Mutating a minibinder against the Mrr restriction system protein

The starting design is an 86-residue helical minibinder, and its target is the Mrr restriction system protein from Marine Group I, possibly a single domain of it. All structures and binding effects here are evaluated by computer, not measured.

Target: MAYPPESQVRLPLLRFAKDGKLKSVLDAEKYLSKRFKLTNAEINRTKKSGNERLFLHRVRWSRTILKYSGLVSDPKTGFFKITPGGLKILKNPPPVLNDKFLSQFPEFKKWRRRKK

Starting design: SEQLRELIRLARALIEAIRTKSPDAEPIFNELIFRANDYAQETGDPEIYYAMSDEAQEKLSKSVGKGNPAAIESLLKILERKLASQ

A model of the two together, with the target as the first chain:
């Protein structure tokens, strides 16, 4: 089975943070691995390049997209916390937090257009 | 930016390694991707973020594996533009 693409990790990652507490990215990976029922082989599968574990990479990138959508903040390196905007999304979330849905947020649009 | 200059050095070294068929191409590629991902995470740069997507990395890897530097040259142009804009 192909495990989830990065875009499908976003909503479960946001839900992991719904209690409002500070969350570590590594703890999120462990939790989501269990939630997606990944086998040990899938958990340990590395990217073709860069040698990072593929699922960890997708979790890190999902956290980044949620941050620049205004749904989480990162008050400390390696950690994140849900924002009021993130909590609002969880009240009636779409099936997937894809780029089309996220384009409604001014923060996401502004981030996508940065020249640097 | 020191990170950006390092990415540019790695991209240029990779292009040279591809053109000379050096066995160093693969380790240089892996280092470039690792550092580019760190750069995107640290700076939040959306252009580098999407250049390091799973799909984009696969395209880069195939180009390197075929001995074709074109995709790395395109990445280098992006990096050079960002350095020039600082």
């Amino acid at each position: 089975m192909a495990y989830p693409p990065e875009s499908q990790v976003r909503l479960p990652l946001l839900r992991f943070a719904k209690d409002g507490k500070l969350k570590s990215v590594l703890d999120a990976e462990k939790y989501l691995s269990k939630r997606f029922k990944l086998t040990n082989a899938e958990i340990n599968r590395t990217k073709k390049s860069g040698n990072e574990r593929l699922f960890l990479h997708r979790v890190r990138w999902s956290r980044t997209i949620l941050k620049y959508s205004g749904l989480v903040s990162d008050p400390k390196t390696g950690f994140f916390k849900i924002t009021p905007g993130g909590l609002k999304i969880l009240k009636n979330p779409p099936p997937v937090l894809n780029d089309k849905f996220l384009s409604q947020f001014p923060e996401f649009k502004k981030w996508r257009r940065r020249k640097k | 930016s020191e990170q950006l200059r390092e990415l540019i050095r790695l991209a240029r070294a990779l292009i040279e390694a591809i053109r000379t068929k050096s066995p160093d191409a693969e380790p240089i590629f892996n280092e470039l991707i690792f550092r580019a991902n760190d750069y995107a995470q640290e700076t939040g740069d959306p252009e580098i973020y999407y250049a390091m997507s799973d799909e984009a990395q696969e395209k880069l890897s195939k180009s390197v594996g075929k001995g074709n530097p074109a995709a790395i040259e395109s990445l280098l142009k992006i990096l050079e533009r960002k350095l020039a804009s600082q």

The binder's second helix runs past target Ser49, Gly50, Trp61 and Thr64. Its third helix lays Pro46, Tyr49 and Tyr50 against a surface that includes target Trp61, Trp111 and Arg112. The fourth helix reaches target Lys47 and Arg58, and the fifth meets the target's C-terminal tail. Each round is compared with the best design so far, and mutations always refer to the binder.

1. The mutation p.Ile33Val ranks better and is carried forward. In helix 2, isoleucine lies against target Ser49 and Gly50, while the smaller valine retains only Ser49. Elsewhere, binder Glu47 gains a salt bridge to target Lys115, and binder Asn37 and Gln41 lose contacts. The benefit may come from a small shift in how the binder sits.

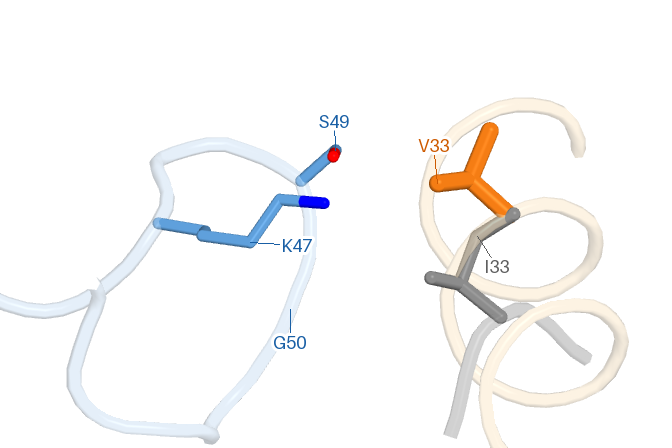
The site of p.Ile33Val near target Lys47, Ser49 and Gly50, with the old side chain gray, the new one orange and target residues blue. Here and below, any dashes link polar atoms that lie close in one sampled model; the text counts only contacts that most of the models share.

2. With p.Glu47Asp, the design ranks far worse. Glu47, in helix 3, forms that new salt bridge to target Lys115. Aspartate keeps the charge but has less reach and favors helices less. Either could matter, but the variant cannot be placed reliably on the target.

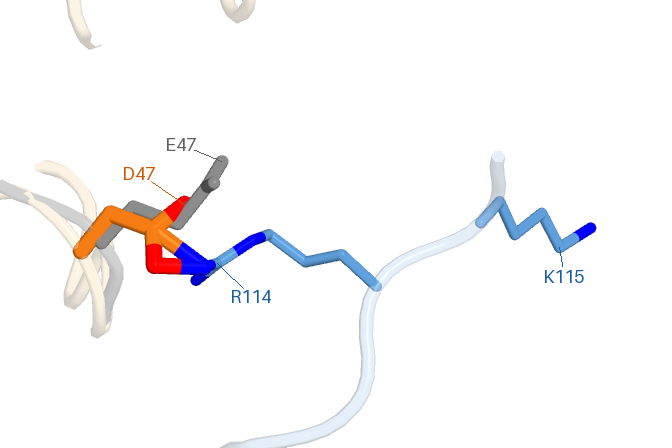
The site of p.Glu47Asp beside target Arg114 and Lys115.

3. Predicted binding is sharply reduced by p.Gly44Val. This glycine, in the loop between helices 2 and 3, hydrogen-bonds through its backbone to target Trp111. The variant yields no trustworthy complex. A branched side chain may crowd the target or strain a turn that suits glycine.

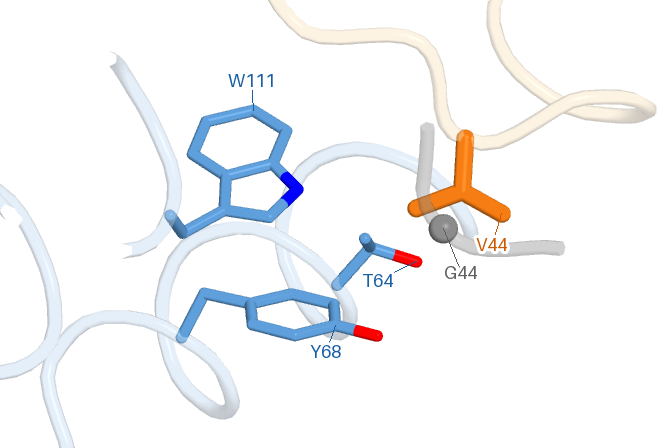
The site of p.Gly44Val with target Thr64, Tyr68 and Trp111.

4. Together, p.Met52Asn and p.Gln57Asn are expected to reduce affinity. Met52, in helix 3, rests on target Trp61, which asparagine only grazes. In helix 4, shortening Gln57 removes its hydrogen bond to target Lys47. Binder Asp38 also ends up near target Glu52, a like charge. Either mutation could be responsible.

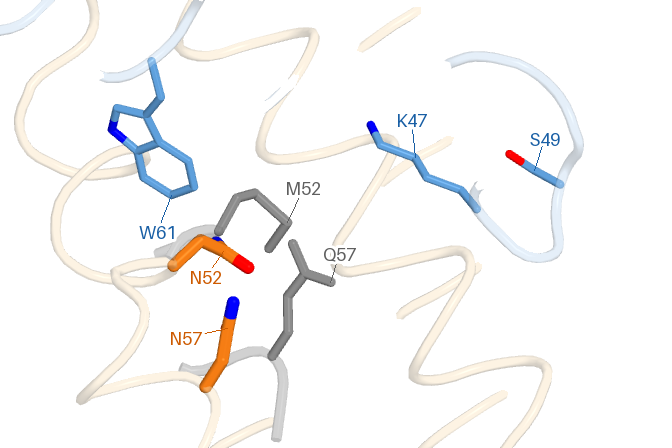
The sites of p.Gln57Asn and p.Met52Asn with target Lys47, Ser49 and Trp61.

5. The pair p.Gln41Leu and p.Gln57Glu ranks far better, and both are kept. In helix 2, Gln41 only skims target Arg60 and Trp61, whereas leucine settles against them, a sensible match for an aromatic ring and arginine's hydrocarbon stem. Glu57 turns the hydrogen bond with target Lys47 into a salt bridge. Both look helpful, but their contributions cannot be separated.

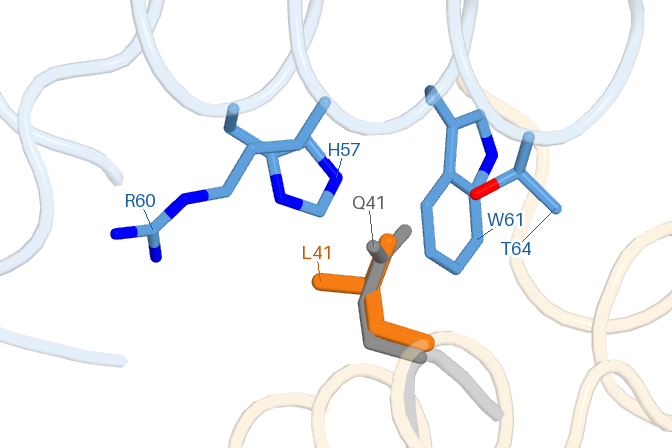
The site of p.Gln41Leu among target His57, Arg60, Trp61 and Thr64.

6. Combining p.Ala40Leu with p.Leu41Ser greatly reduces predicted binding. Both original helix 2 residues touch target Trp61, and Leu41 also covers target Arg60. The variant's placement is uncertain. Leucine may be too large at position 40, or serine too small and polar at 41.

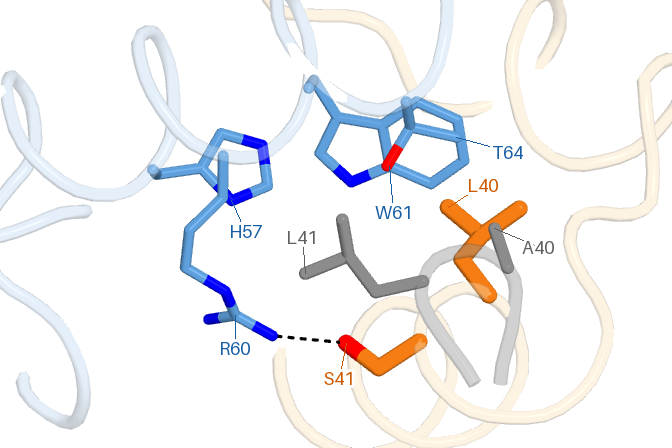
The sites of p.Leu41Ser and p.Ala40Leu with target His57, Arg60, Trp61 and Thr64.

7. Predicted binding improves with p.Asp54Glu, which joins the best design so far. Asp54, in helix 4, already forms a salt bridge with target Arg58. Glutamate preserves it and also nestles against target His57 and Arg58, so the extra methylene seems to add packing without sacrificing the charge pair.

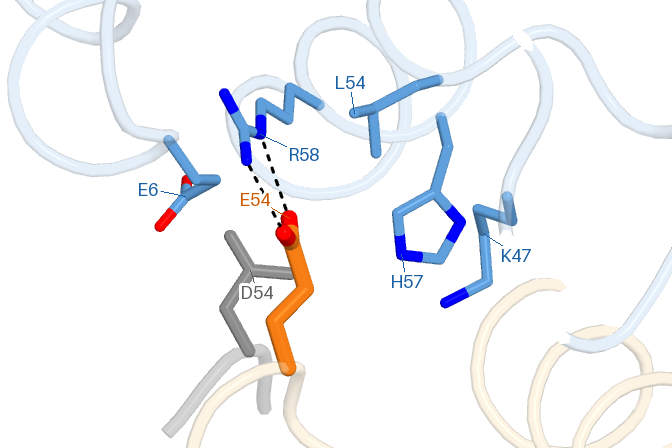
The site of p.Asp54Glu with target Glu6, Lys47, Leu54, His57 and Arg58.

8. The mutation p.Tyr50Gln ranks far worse. From helix 3, Tyr50 hydrogen-bonds to target Asp99 and lies against target Trp111 and Arg112. Glutamine makes no lasting contact, and neighboring binder Tyr49 loses its hydrogen bond to the backbone of target Trp61. A flexible amide apparently cannot replace the broad ring and its hydroxyl.

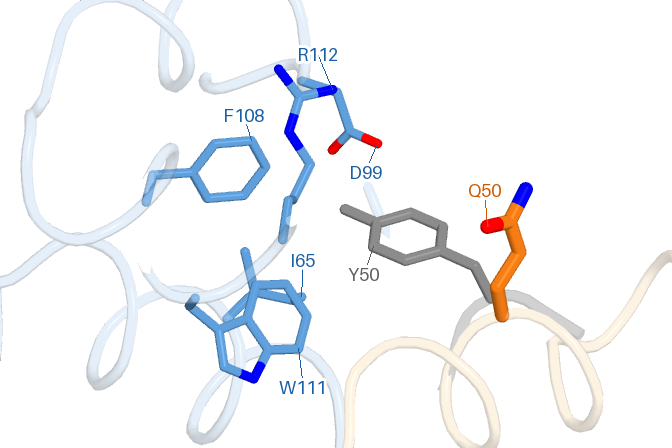
The site of p.Tyr50Gln with target Ile65, Asp99, Phe108, Trp111 and Arg112.

9. Introducing p.Glu57Arg is expected to reduce affinity greatly. The salt bridge to target Lys47 disappears, and arginine merely brushes that lysine and target His57. Binder Asn30, Thr43 and Glu54 lose contacts too. Placing a positive charge opposite lysine probably substitutes repulsion for attraction.

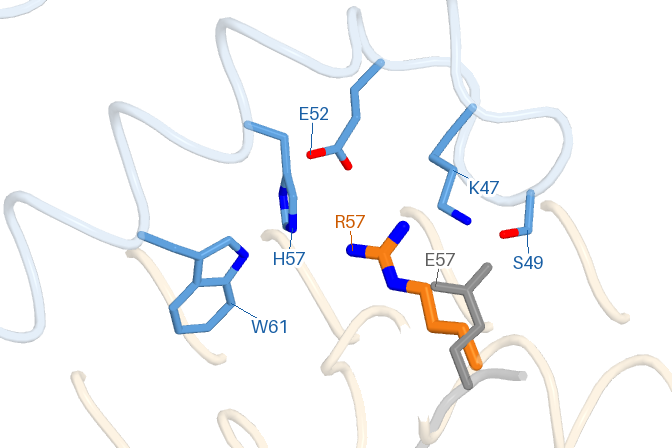
The site of p.Glu57Arg with target Lys47, Ser49, Glu52, His57 and Trp61.

10. With p.Tyr50Glu, predicted binding is much reduced. Glutamate loses the tyrosine's contacts with target Asp99 and Trp111 and hardly reaches target Arg112, despite their opposite charges. Target Asp99 may repel it, but neutral glutamine fares badly too, so loss of the tyrosine itself is the likelier common cause.

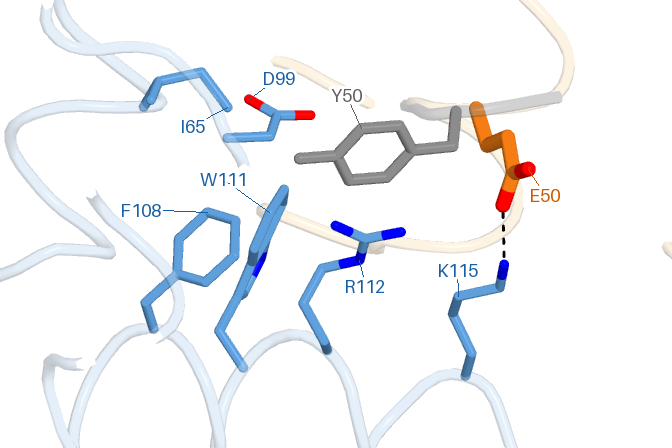
The site of p.Tyr50Glu with target Ile65, Asp99, Phe108, Trp111, Arg112 and Lys115.

11. The design ranks worse with p.Phe34Val and p.Asp45Glu. Both original residues make only glancing contact. Val34, in helix 2, now meets target Gly50, and loop residue Glu45 forms a salt bridge with target Arg114. Meanwhile binder Asn30 trades its packing against target Ser49 for a hydrogen bond, and binder Asn37 leaves target His57. These mixed changes do not clearly explain the result.

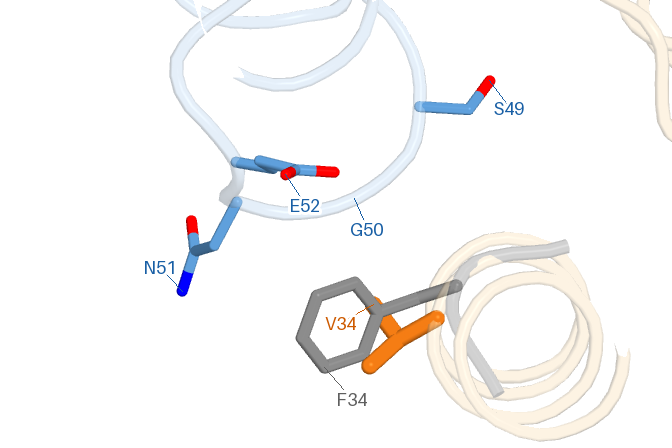
The site of p.Phe34Val beside target Ser49, Gly50, Asn51 and Glu52.

12. Pairing p.Leu41Phe with p.Tyr49Gly reduces predicted binding. Phe41 keeps leucine's partners and adds target His57. Tyr49, in helix 3, spans target Trp61, Thr64, Ile65 and Trp111 and hydrogen-bonds to the Trp61 backbone, and glycine gives up nearly all of this. That loss is the likelier cause, although the pairing leaves phenylalanine's own effect unknown.

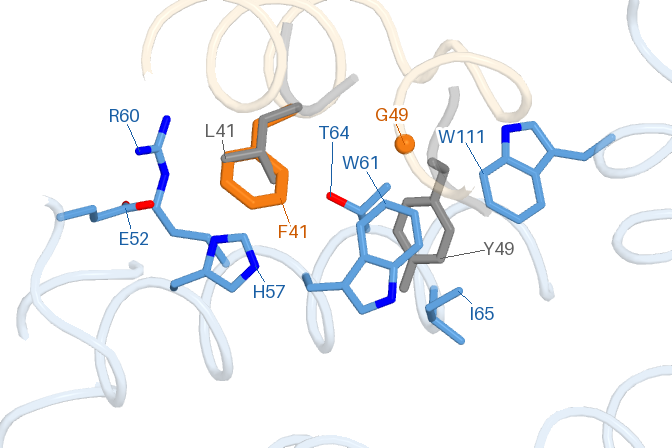
The sites of p.Leu41Phe and p.Tyr49Gly with target His57, Arg60, Trp61, Thr64, Ile65 and Trp111.

13. After p.Glu31Gln and p.Arg81Ile, predicted binding is essentially unchanged, and neither is kept. Glu31, in helix 2, scarcely meets target Ser49, while Arg81, in helix 5, hydrogen-bonds to the backbone of target Lys115. Neither replacement holds a contact, suggesting that these peripheral interactions contribute little.

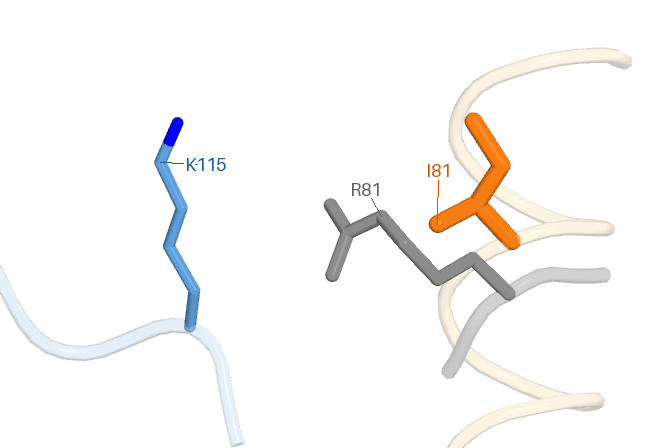
The site of p.Arg81Ile beside target Lys115.

14. The mutation p.Tyr49His is expected to reduce affinity substantially. Histidine still lies against target Trp61, Ile65 and Trp111, but it loses target Thr64 and the hydrogen bond to the Trp61 backbone. An aromatic ring alone seems insufficient without tyrosine's length and hydroxyl.

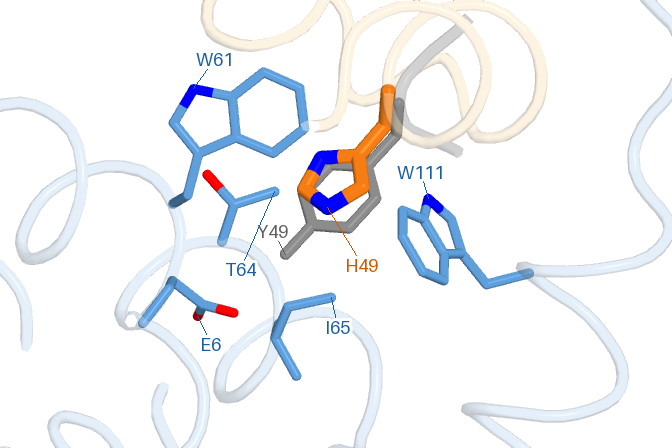
The site of p.Tyr49His with target Glu6, Trp61, Thr64, Ile65 and Trp111.

15. The design ranks far worse with p.Tyr49Arg. No dependable binding arrangement emerges, so arginine's contacts are unknown. It has length and can donate hydrogen bonds, but its charge probably suits the largely nonpolar site between target Trp61 and Trp111 poorly.

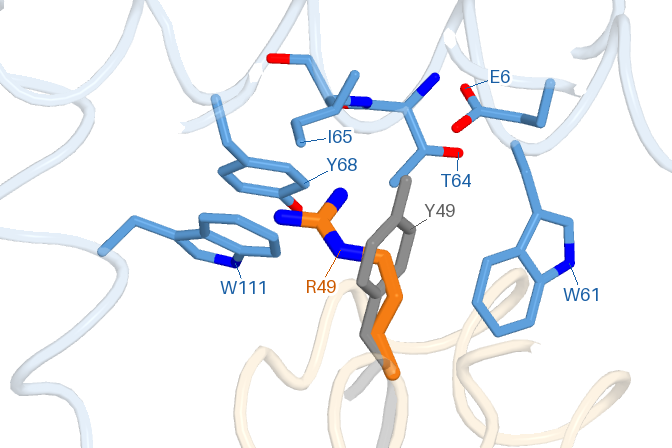
The p.Tyr49Arg variant laid onto the earlier design's pose, with target Glu6, Trp61, Thr64, Ile65, Tyr68 and Trp111.

16. Predicted binding is greatly reduced by p.Glu54Val. Short, uncharged valine loses the salt bridge to target Arg58 and makes only faint contact with target Leu54 and His57. Binder Tyr49 also switches its hydrogen bond from target Trp61 to target Glu6. Alongside round 7, this suggests that both charge and reach matter here.

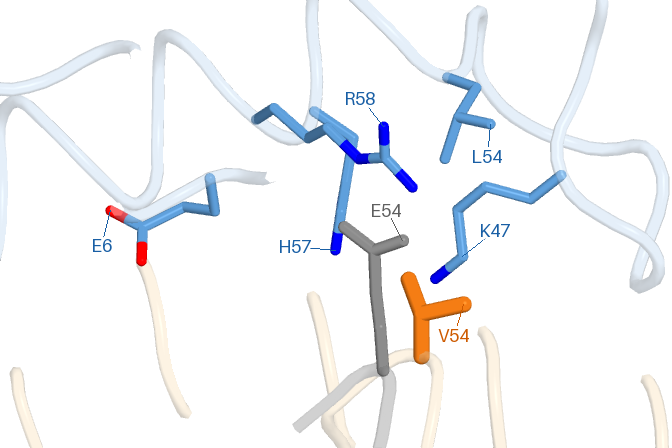
The site of p.Glu54Val with target Glu6, Lys47, Leu54, His57 and Arg58.

17. The combination of p.Glu47Trp and p.Tyr49Ser ranks far worse. Glu47 by now only lightly touches target Arg114 and Lys115, while Tyr49 retains its broad contacts. The variant's position on the target is unresolved. Losing the tyrosine is a plausible cause, but the bulky tryptophan could also contribute.

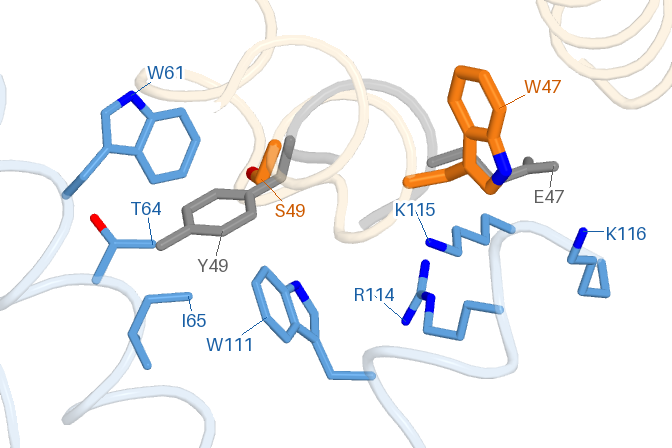
The sites of p.Tyr49Ser and p.Glu47Trp with target Trp61, Thr64, Ile65, Trp111, Arg114, Lys115 and Lys116.

The best design overall comes from round 7 and carries p.Ile33Val, p.Gln41Leu, p.Asp54Glu and p.Gln57Glu. It ranks far better than the starting design, and its interface is predicted with confidence.

Final design: SEQLRELIRLARALIEAIRTKSPDAEPIFNELVFRANDYALETGDPEIYYAMSEEAEEKLSKSVGKGNPAAIESLLKILERKLASQ

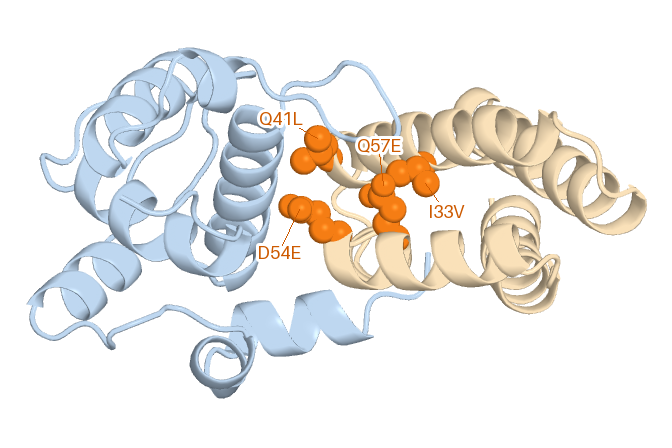
The whole final complex, with the target pale blue, the binder pale orange and side chains that differ from the start as orange spheres.

The predictions favor a binder built around two tyrosines: Tyr49 bridging target Trp61 and Trp111, and Tyr50 reaching target Asp99 and Arg112. They favor glycine at binder position 44, where the backbone meets target Trp111, and glutamates at 54 and 57, facing target Arg58 and Lys47. Valine is preferred to isoleucine at 33, and glutamate to aspartate at 47. Leucine at 41 appears to suit target Arg60 and Trp61, though it is never tested alone.

The changes they disfavor are replacing either tyrosine, putting valine at 44 or 54, making position 57 positive, and combining a larger residue at 40 with a small polar one at 41. Binder positions 31 and 81 appear more tolerant. Overall, the predictions favor close packing against the target's tryptophans, flanked by acidic side chains long enough to meet its basic residues.